Mutations in an antibody Fv modelled against a MarR-type protein

Target, an HTH marR-type domain-containing protein (possibly one domain of it): MLGGVRLITPAAQILLALARADSPLSYGEIVEITGLPPATVDLNVKKLLAEGLVERRGRRYVLTAAGRARVESLIAEVVGG

Starting Fv: VH: QVQLVQSGAEVKKPGSSVKVSCKASGGIFSKLVISWVRQAPGQGLEWMGWILSFARRSNYAQKFQGRVIITADESSNTAYMELNSLKSEDTAVYYCAKKPQYGKGFTIPYDDSNQSIWGQGTMVTVSS VL: DIVLTQTPLSLPVSLGDQASISCRSSQSVVYSNGKTYLHWYLQKPGQSPKLLIYKVSNRASGVPDRFSGSGSGTDFTLKISRVEAEDLGVYFCSQTTYGGPTTFGAGTKLELK

The starting site combined hydrophobic helical residues (L16, I75, V78, V79), charged neighbors (R20, E72, E77) and the target's C-terminal glycines. Binder residues carry a VH or VL prefix and are numbered sequentially along each chain; unprefixed residues belong to the target. All structures and outcomes were computed predictions, not laboratory measurements. Each candidate was compared with the parent sequence, the best design up to that point.

With VH K99M, predicted binding dropped. The CDR-H3 lysine had only grazed V79, and the methionine candidate could not be placed reliably, so the contacts did not explain the loss.

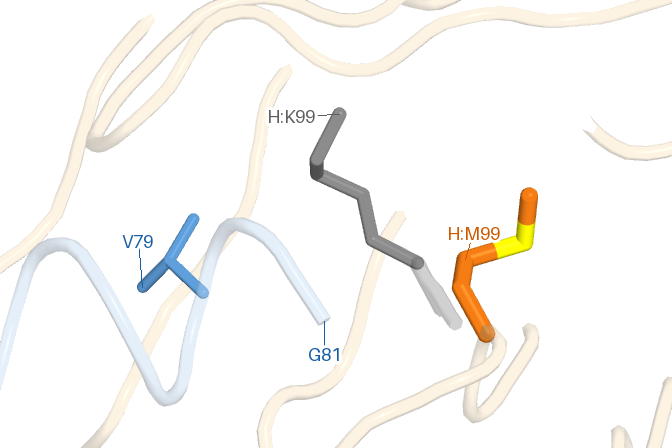
VH K99M near V79 and G81, with the old side chain gray, the new one orange and target residues blue. Each close-up shows one of several predicted models, with close polar atoms joined by dashes; a bond that most other predictions lack is treated as absent in the text.

The verdict on VH R57L + VH G103D + VL G99D was likely much worse binding. VH R57 had formed a salt bridge with E72, which leucine cannot do. Both glycines had sat at the edge of contact, VH G103 near acidic E77, where aspartate might be repelled. No dependable structure emerged, and no single mutation could be blamed.

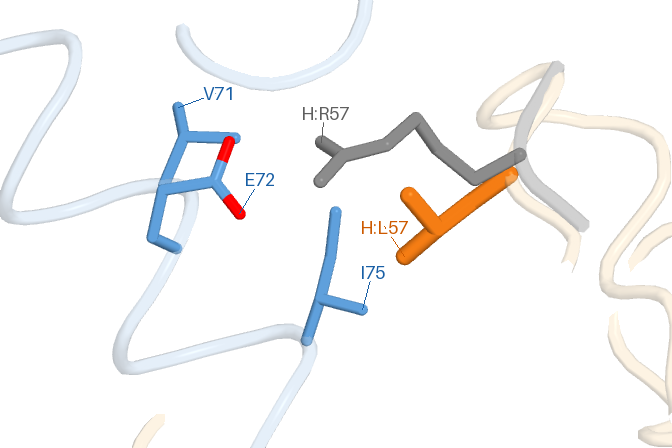
VH R57L, overlaid on the earlier pose, near V71, E72 and I75.

VH K31D + VH F106H + VH T107D was expected to raise affinity greatly, and became the parent sequence. The original residues had only brushed the target's N-terminal region. In a shifted pose, VH D31 formed a salt bridge with R6 and a hydrogen bond to the L7 backbone, which VH Q101 also bonded. VH D107 paired its backbone with that of T9 and packed against A12 and L74, while VH H106 lay loosely beside T9. Anchoring the target's N-terminal loop plausibly drove the gain, although the mutations were not separated.

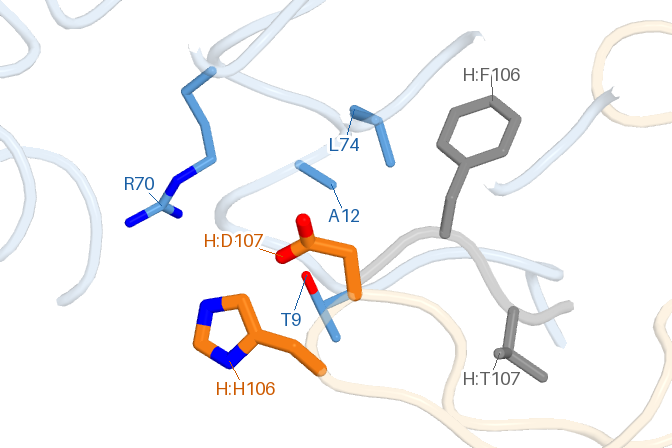
VH T107D and VH F106H near T9, A12, R70 and L74, with the old binder overlaid on the new pose.

In the model, VL Y98I appeared to weaken binding. The tyrosine had covered A76 and E77, whereas isoleucine touched A76 and G80. VL N33 and VL K35 also lost polar contacts with E77. The broad ring may have fitted this helix surface better.

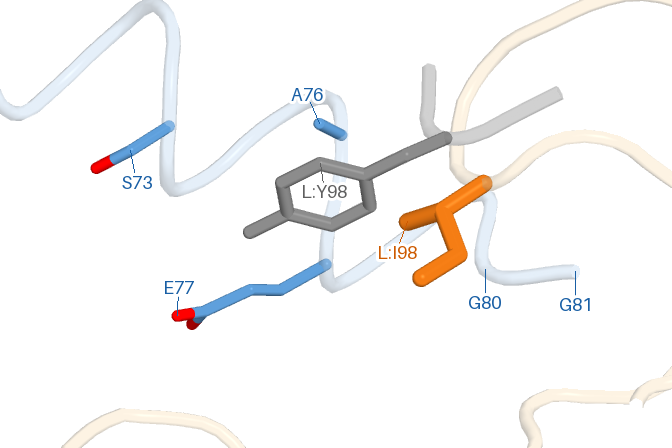
VL Y98I near A76, E77 and G80.

Given VH P100I, computed binding fell. Both residues met the target's C-terminus only marginally. New hydrogen bonds to G81 appeared elsewhere, but VH D31 lost its packing on R6 and its bond to L7, suggesting that proline had helped set the binding geometry.

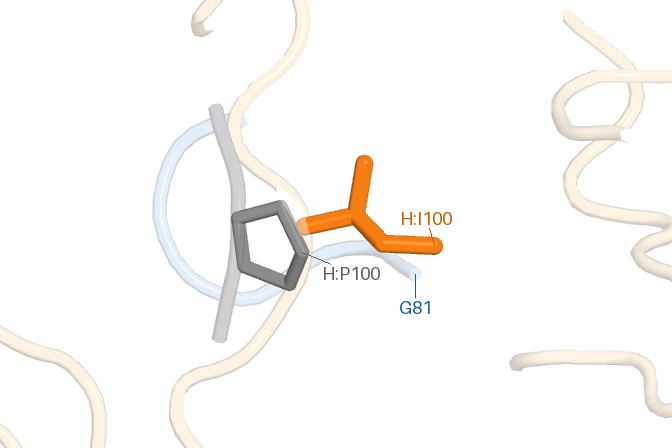
VH P100I near G81.

For VH V33L, the likely result was worse binding. Leucine contacted V78 and V79 just as valine had, but VH F54 left Q13 and VH Q101 lost its bond to L7. The extra bulk may have displaced neighbors at an already filled spot.

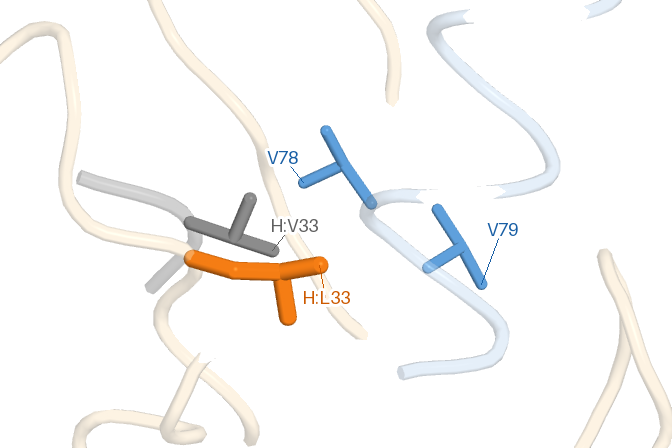
VH V33L near V78 and V79.

VH L52F was expected to raise affinity, and was carried forward. The CDR-H2 leucine had scarcely reached V78, whereas phenylalanine packed against both L16 and V78. The ring probably filled a hydrophobic gap between helices, outweighing the loss of the VL N33 and VL K35 contacts with E77.

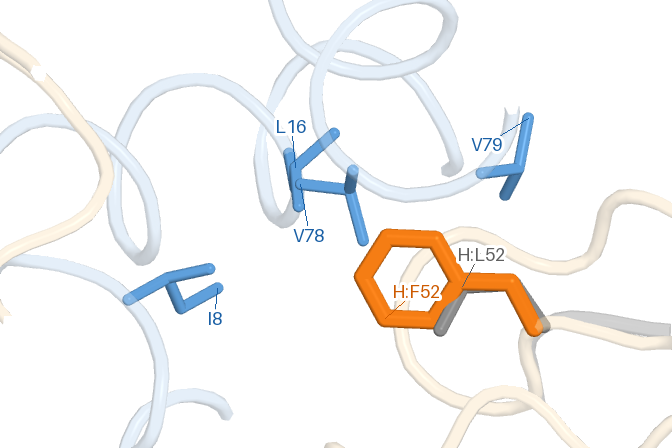
VH L52F among I8, L16, V78 and V79.

Modelling VH R57E + VH H106G + VH P109R gave a weaker binder. Glutamate kept the I75 contact but replaced the E72 salt bridge with a like charge. Glycine removed a hydrogen bond that VH H106 now made to R70. VH R109 retained proline's packing on L7, I8 and T9, reached V5 and formed a backbone bond with L7, while VH Q101 lost its own. Any of these mutations could have been responsible.

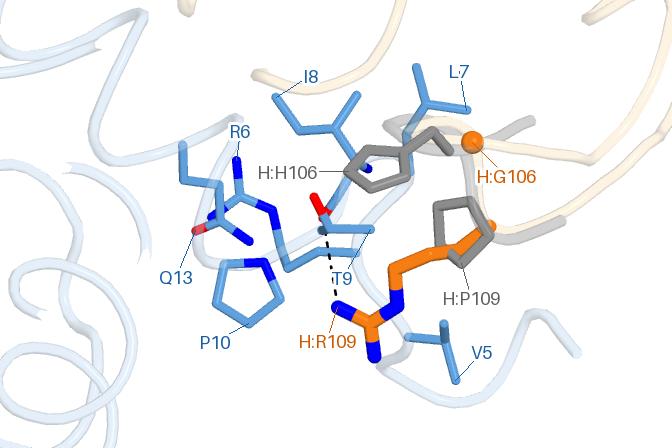
VH P109R and VH H106G along the target segment from V5 to Q13.

With VH P109D alone, predicted binding declined. Aspartate also formed a backbone bond with L7, but of proline's packing partners it kept only T9, and the VH Q101 bond again vanished. Since arginine had preserved the packing, the shared cost may have been losing proline's constraint on CDR-H3.

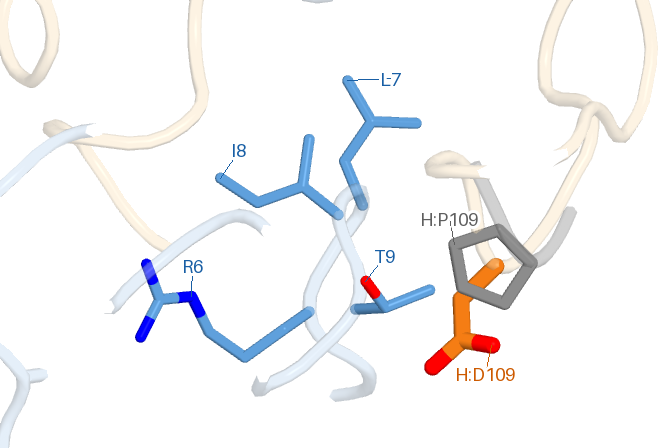
VH P109D near L7, I8 and T9.

The assessment of VH G26P was likely no change in binding, and the parent sequence was retained. Glycine had skimmed G3 and proline made no stable contact, consistent with a peripheral position.

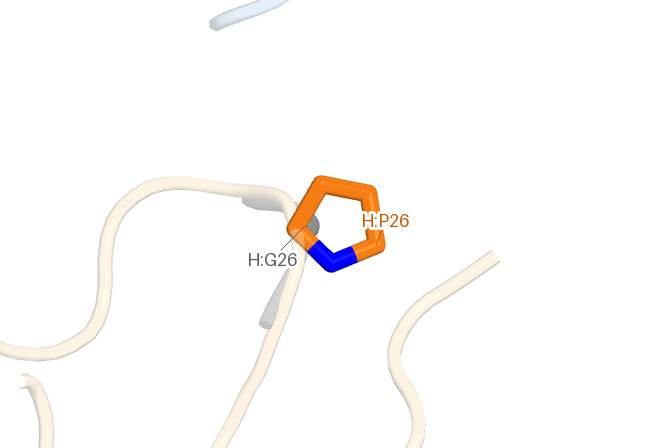
VH G26P, with no target residue close enough to show.

VH G26N + VH R57I + VL Y98S was expected to lower affinity sharply. Asparagine made no lasting contact, isoleucine kept I75 but lost the E72 salt bridge, and serine gave up A76 and E77. The latter two changes were the likelier causes, echoing earlier losses, but neither was isolated.

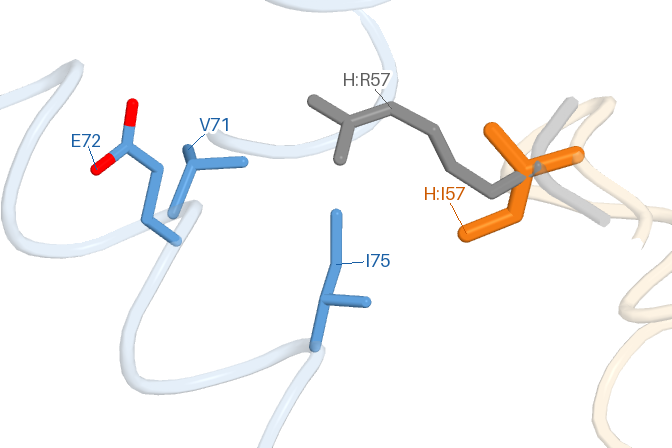
VH R57I near V71, E72 and I75.

In the model, VH A55M + VH Y102L + VL Y31Q appeared to impair binding. Methionine added A19 and R20 to alanine's contacts with L16 and I75, but VH F54 lost Q13 and I33, and VH R56 lost its packing on R20. VH L102 loosened the contact with G81, and neither residue at VL position 31 engaged the target steadily. Crowding in CDR-H2 and loss of the VH Y102 ring were both plausible causes.

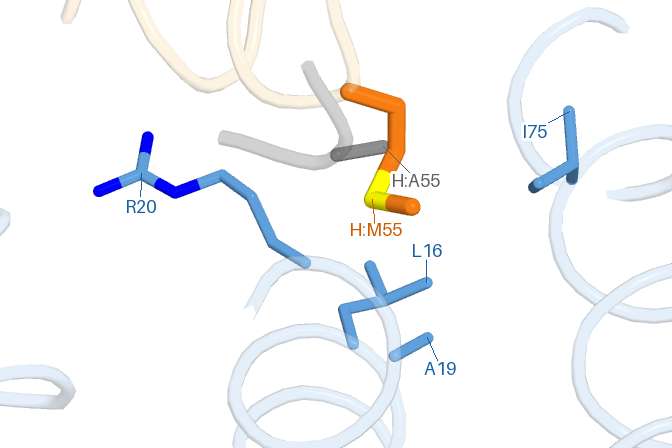
VH A55M near L16, A19, R20 and I75.

Given VH D31E + VH P109N + VL T96N, computed binding dropped. Glutamate preserved aspartate's interactions and added I8. VH N109 bonded to the backbone from R6 to I8 but lost packing on I8, and the VH Q101 bond to L7 again disappeared. VL N96 weakened threonine's contact with G80. The added hydrogen bonds did not compensate, though the cause remained unresolved.

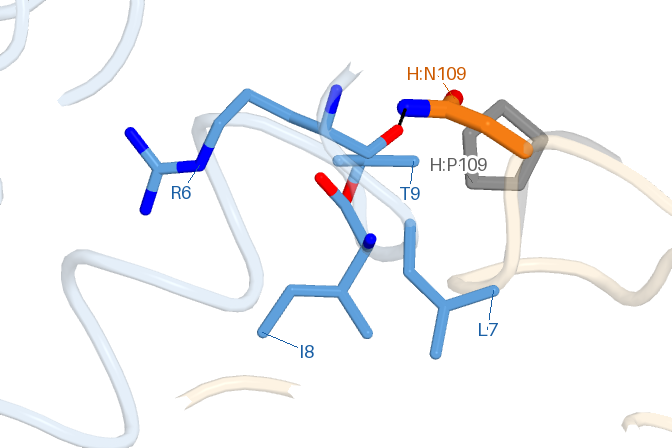
VH P109N near R6, L7, I8 and T9.

For VH I28P, the likely result was better binding, and it entered the parent sequence. Isoleucine had lain against G3, G4 and R6; proline packed against R6 and L7, and the VL K35 salt bridge with E77 returned. The ring may have stiffened CDR-H1 beside the VH D31 anchor.

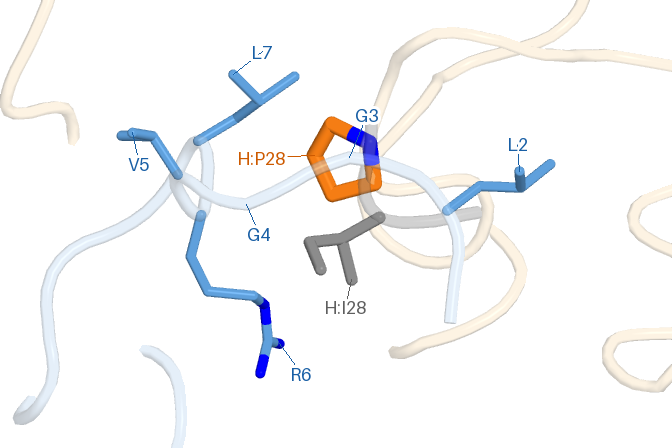
VH I28P beside the target segment from L2 to L7.

VH P28L was expected to lower affinity. Leucine kept R6 but lost L7, and the VL K35 salt bridge broke. With isoleucine also inferior, proline's shape seemed to matter more than hydrophobic bulk.

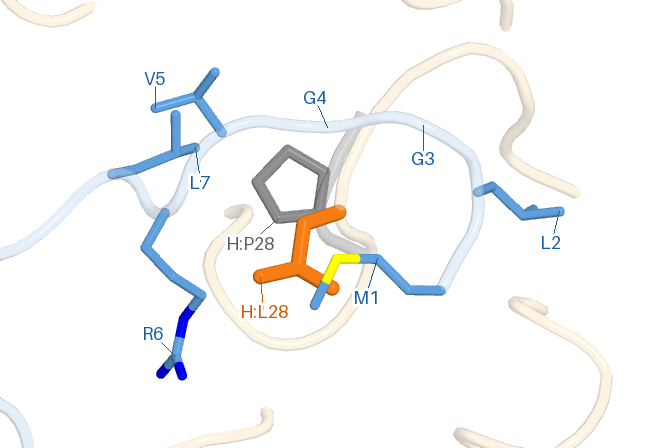
VH P28L beside the target segment from M1 to L7.

The best design carried VH I28P + VH K31D + VH L52F + VH F106H + VH T107D. It was predicted to bind far better than the starting Fv, with a confidently modelled interface.

Final Fv: VH: QVQLVQSGAEVKKPGSSVKVSCKASGGPFSDLVISWVRQAPGQGLEWMGWIFSFARRSNYAQKFQGRVIITADESSNTAYMELNSLKSEDTAVYYCAKKPQYGKGHDIPYDDSNQSIWGQGTMVTVSS VL: DIVLTQTPLSLPVSLGDQASISCRSSQSVVYSNGKTYLHWYLQKPGQSPKLLIYKVSNRASGVPDRFSGSGSGTDFTLKISRVEAEDLGVYFCSQTTYGGPTTFGAGTKLELK

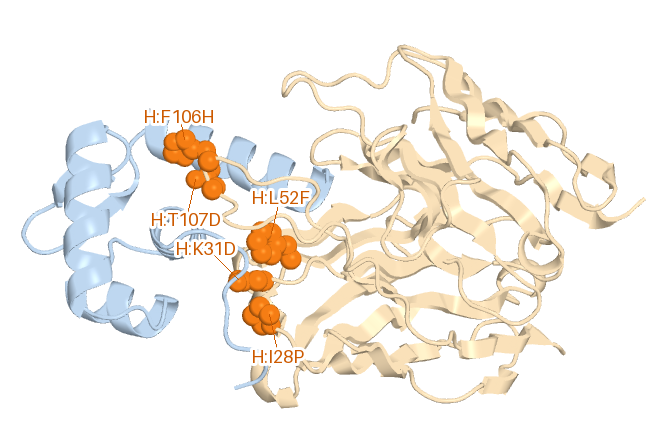
The final complex, with the target pale blue, the binder pale orange and the changed side chains as orange spheres.

Overall, the predictions favored gripping the target's N-terminal loop together with its helices. At the loop, they favored an acidic residue at VH 31 facing R6, prolines at VH 28 and VH 109, and backbone contacts to L7 and T9; VH H106 and VH D107 also engaged R70 in the final model. The hydrophobic patch of L16, I75, V78 and V79 suited aromatics at VH 50, 52 and 54, with compact residues at VH 33 and probably VH 55. Around it, the favored design kept VH R57 against E72, VL Y98 over A76 and E77, and VH K99 and VH P100 near the C-terminus. The predictions argued against enlarging VH V33, replacing the prolines at VH 28, 100 or 109 even for extra hydrogen bonds and, on evidence from combined mutations only, removing the positive charge opposite E72.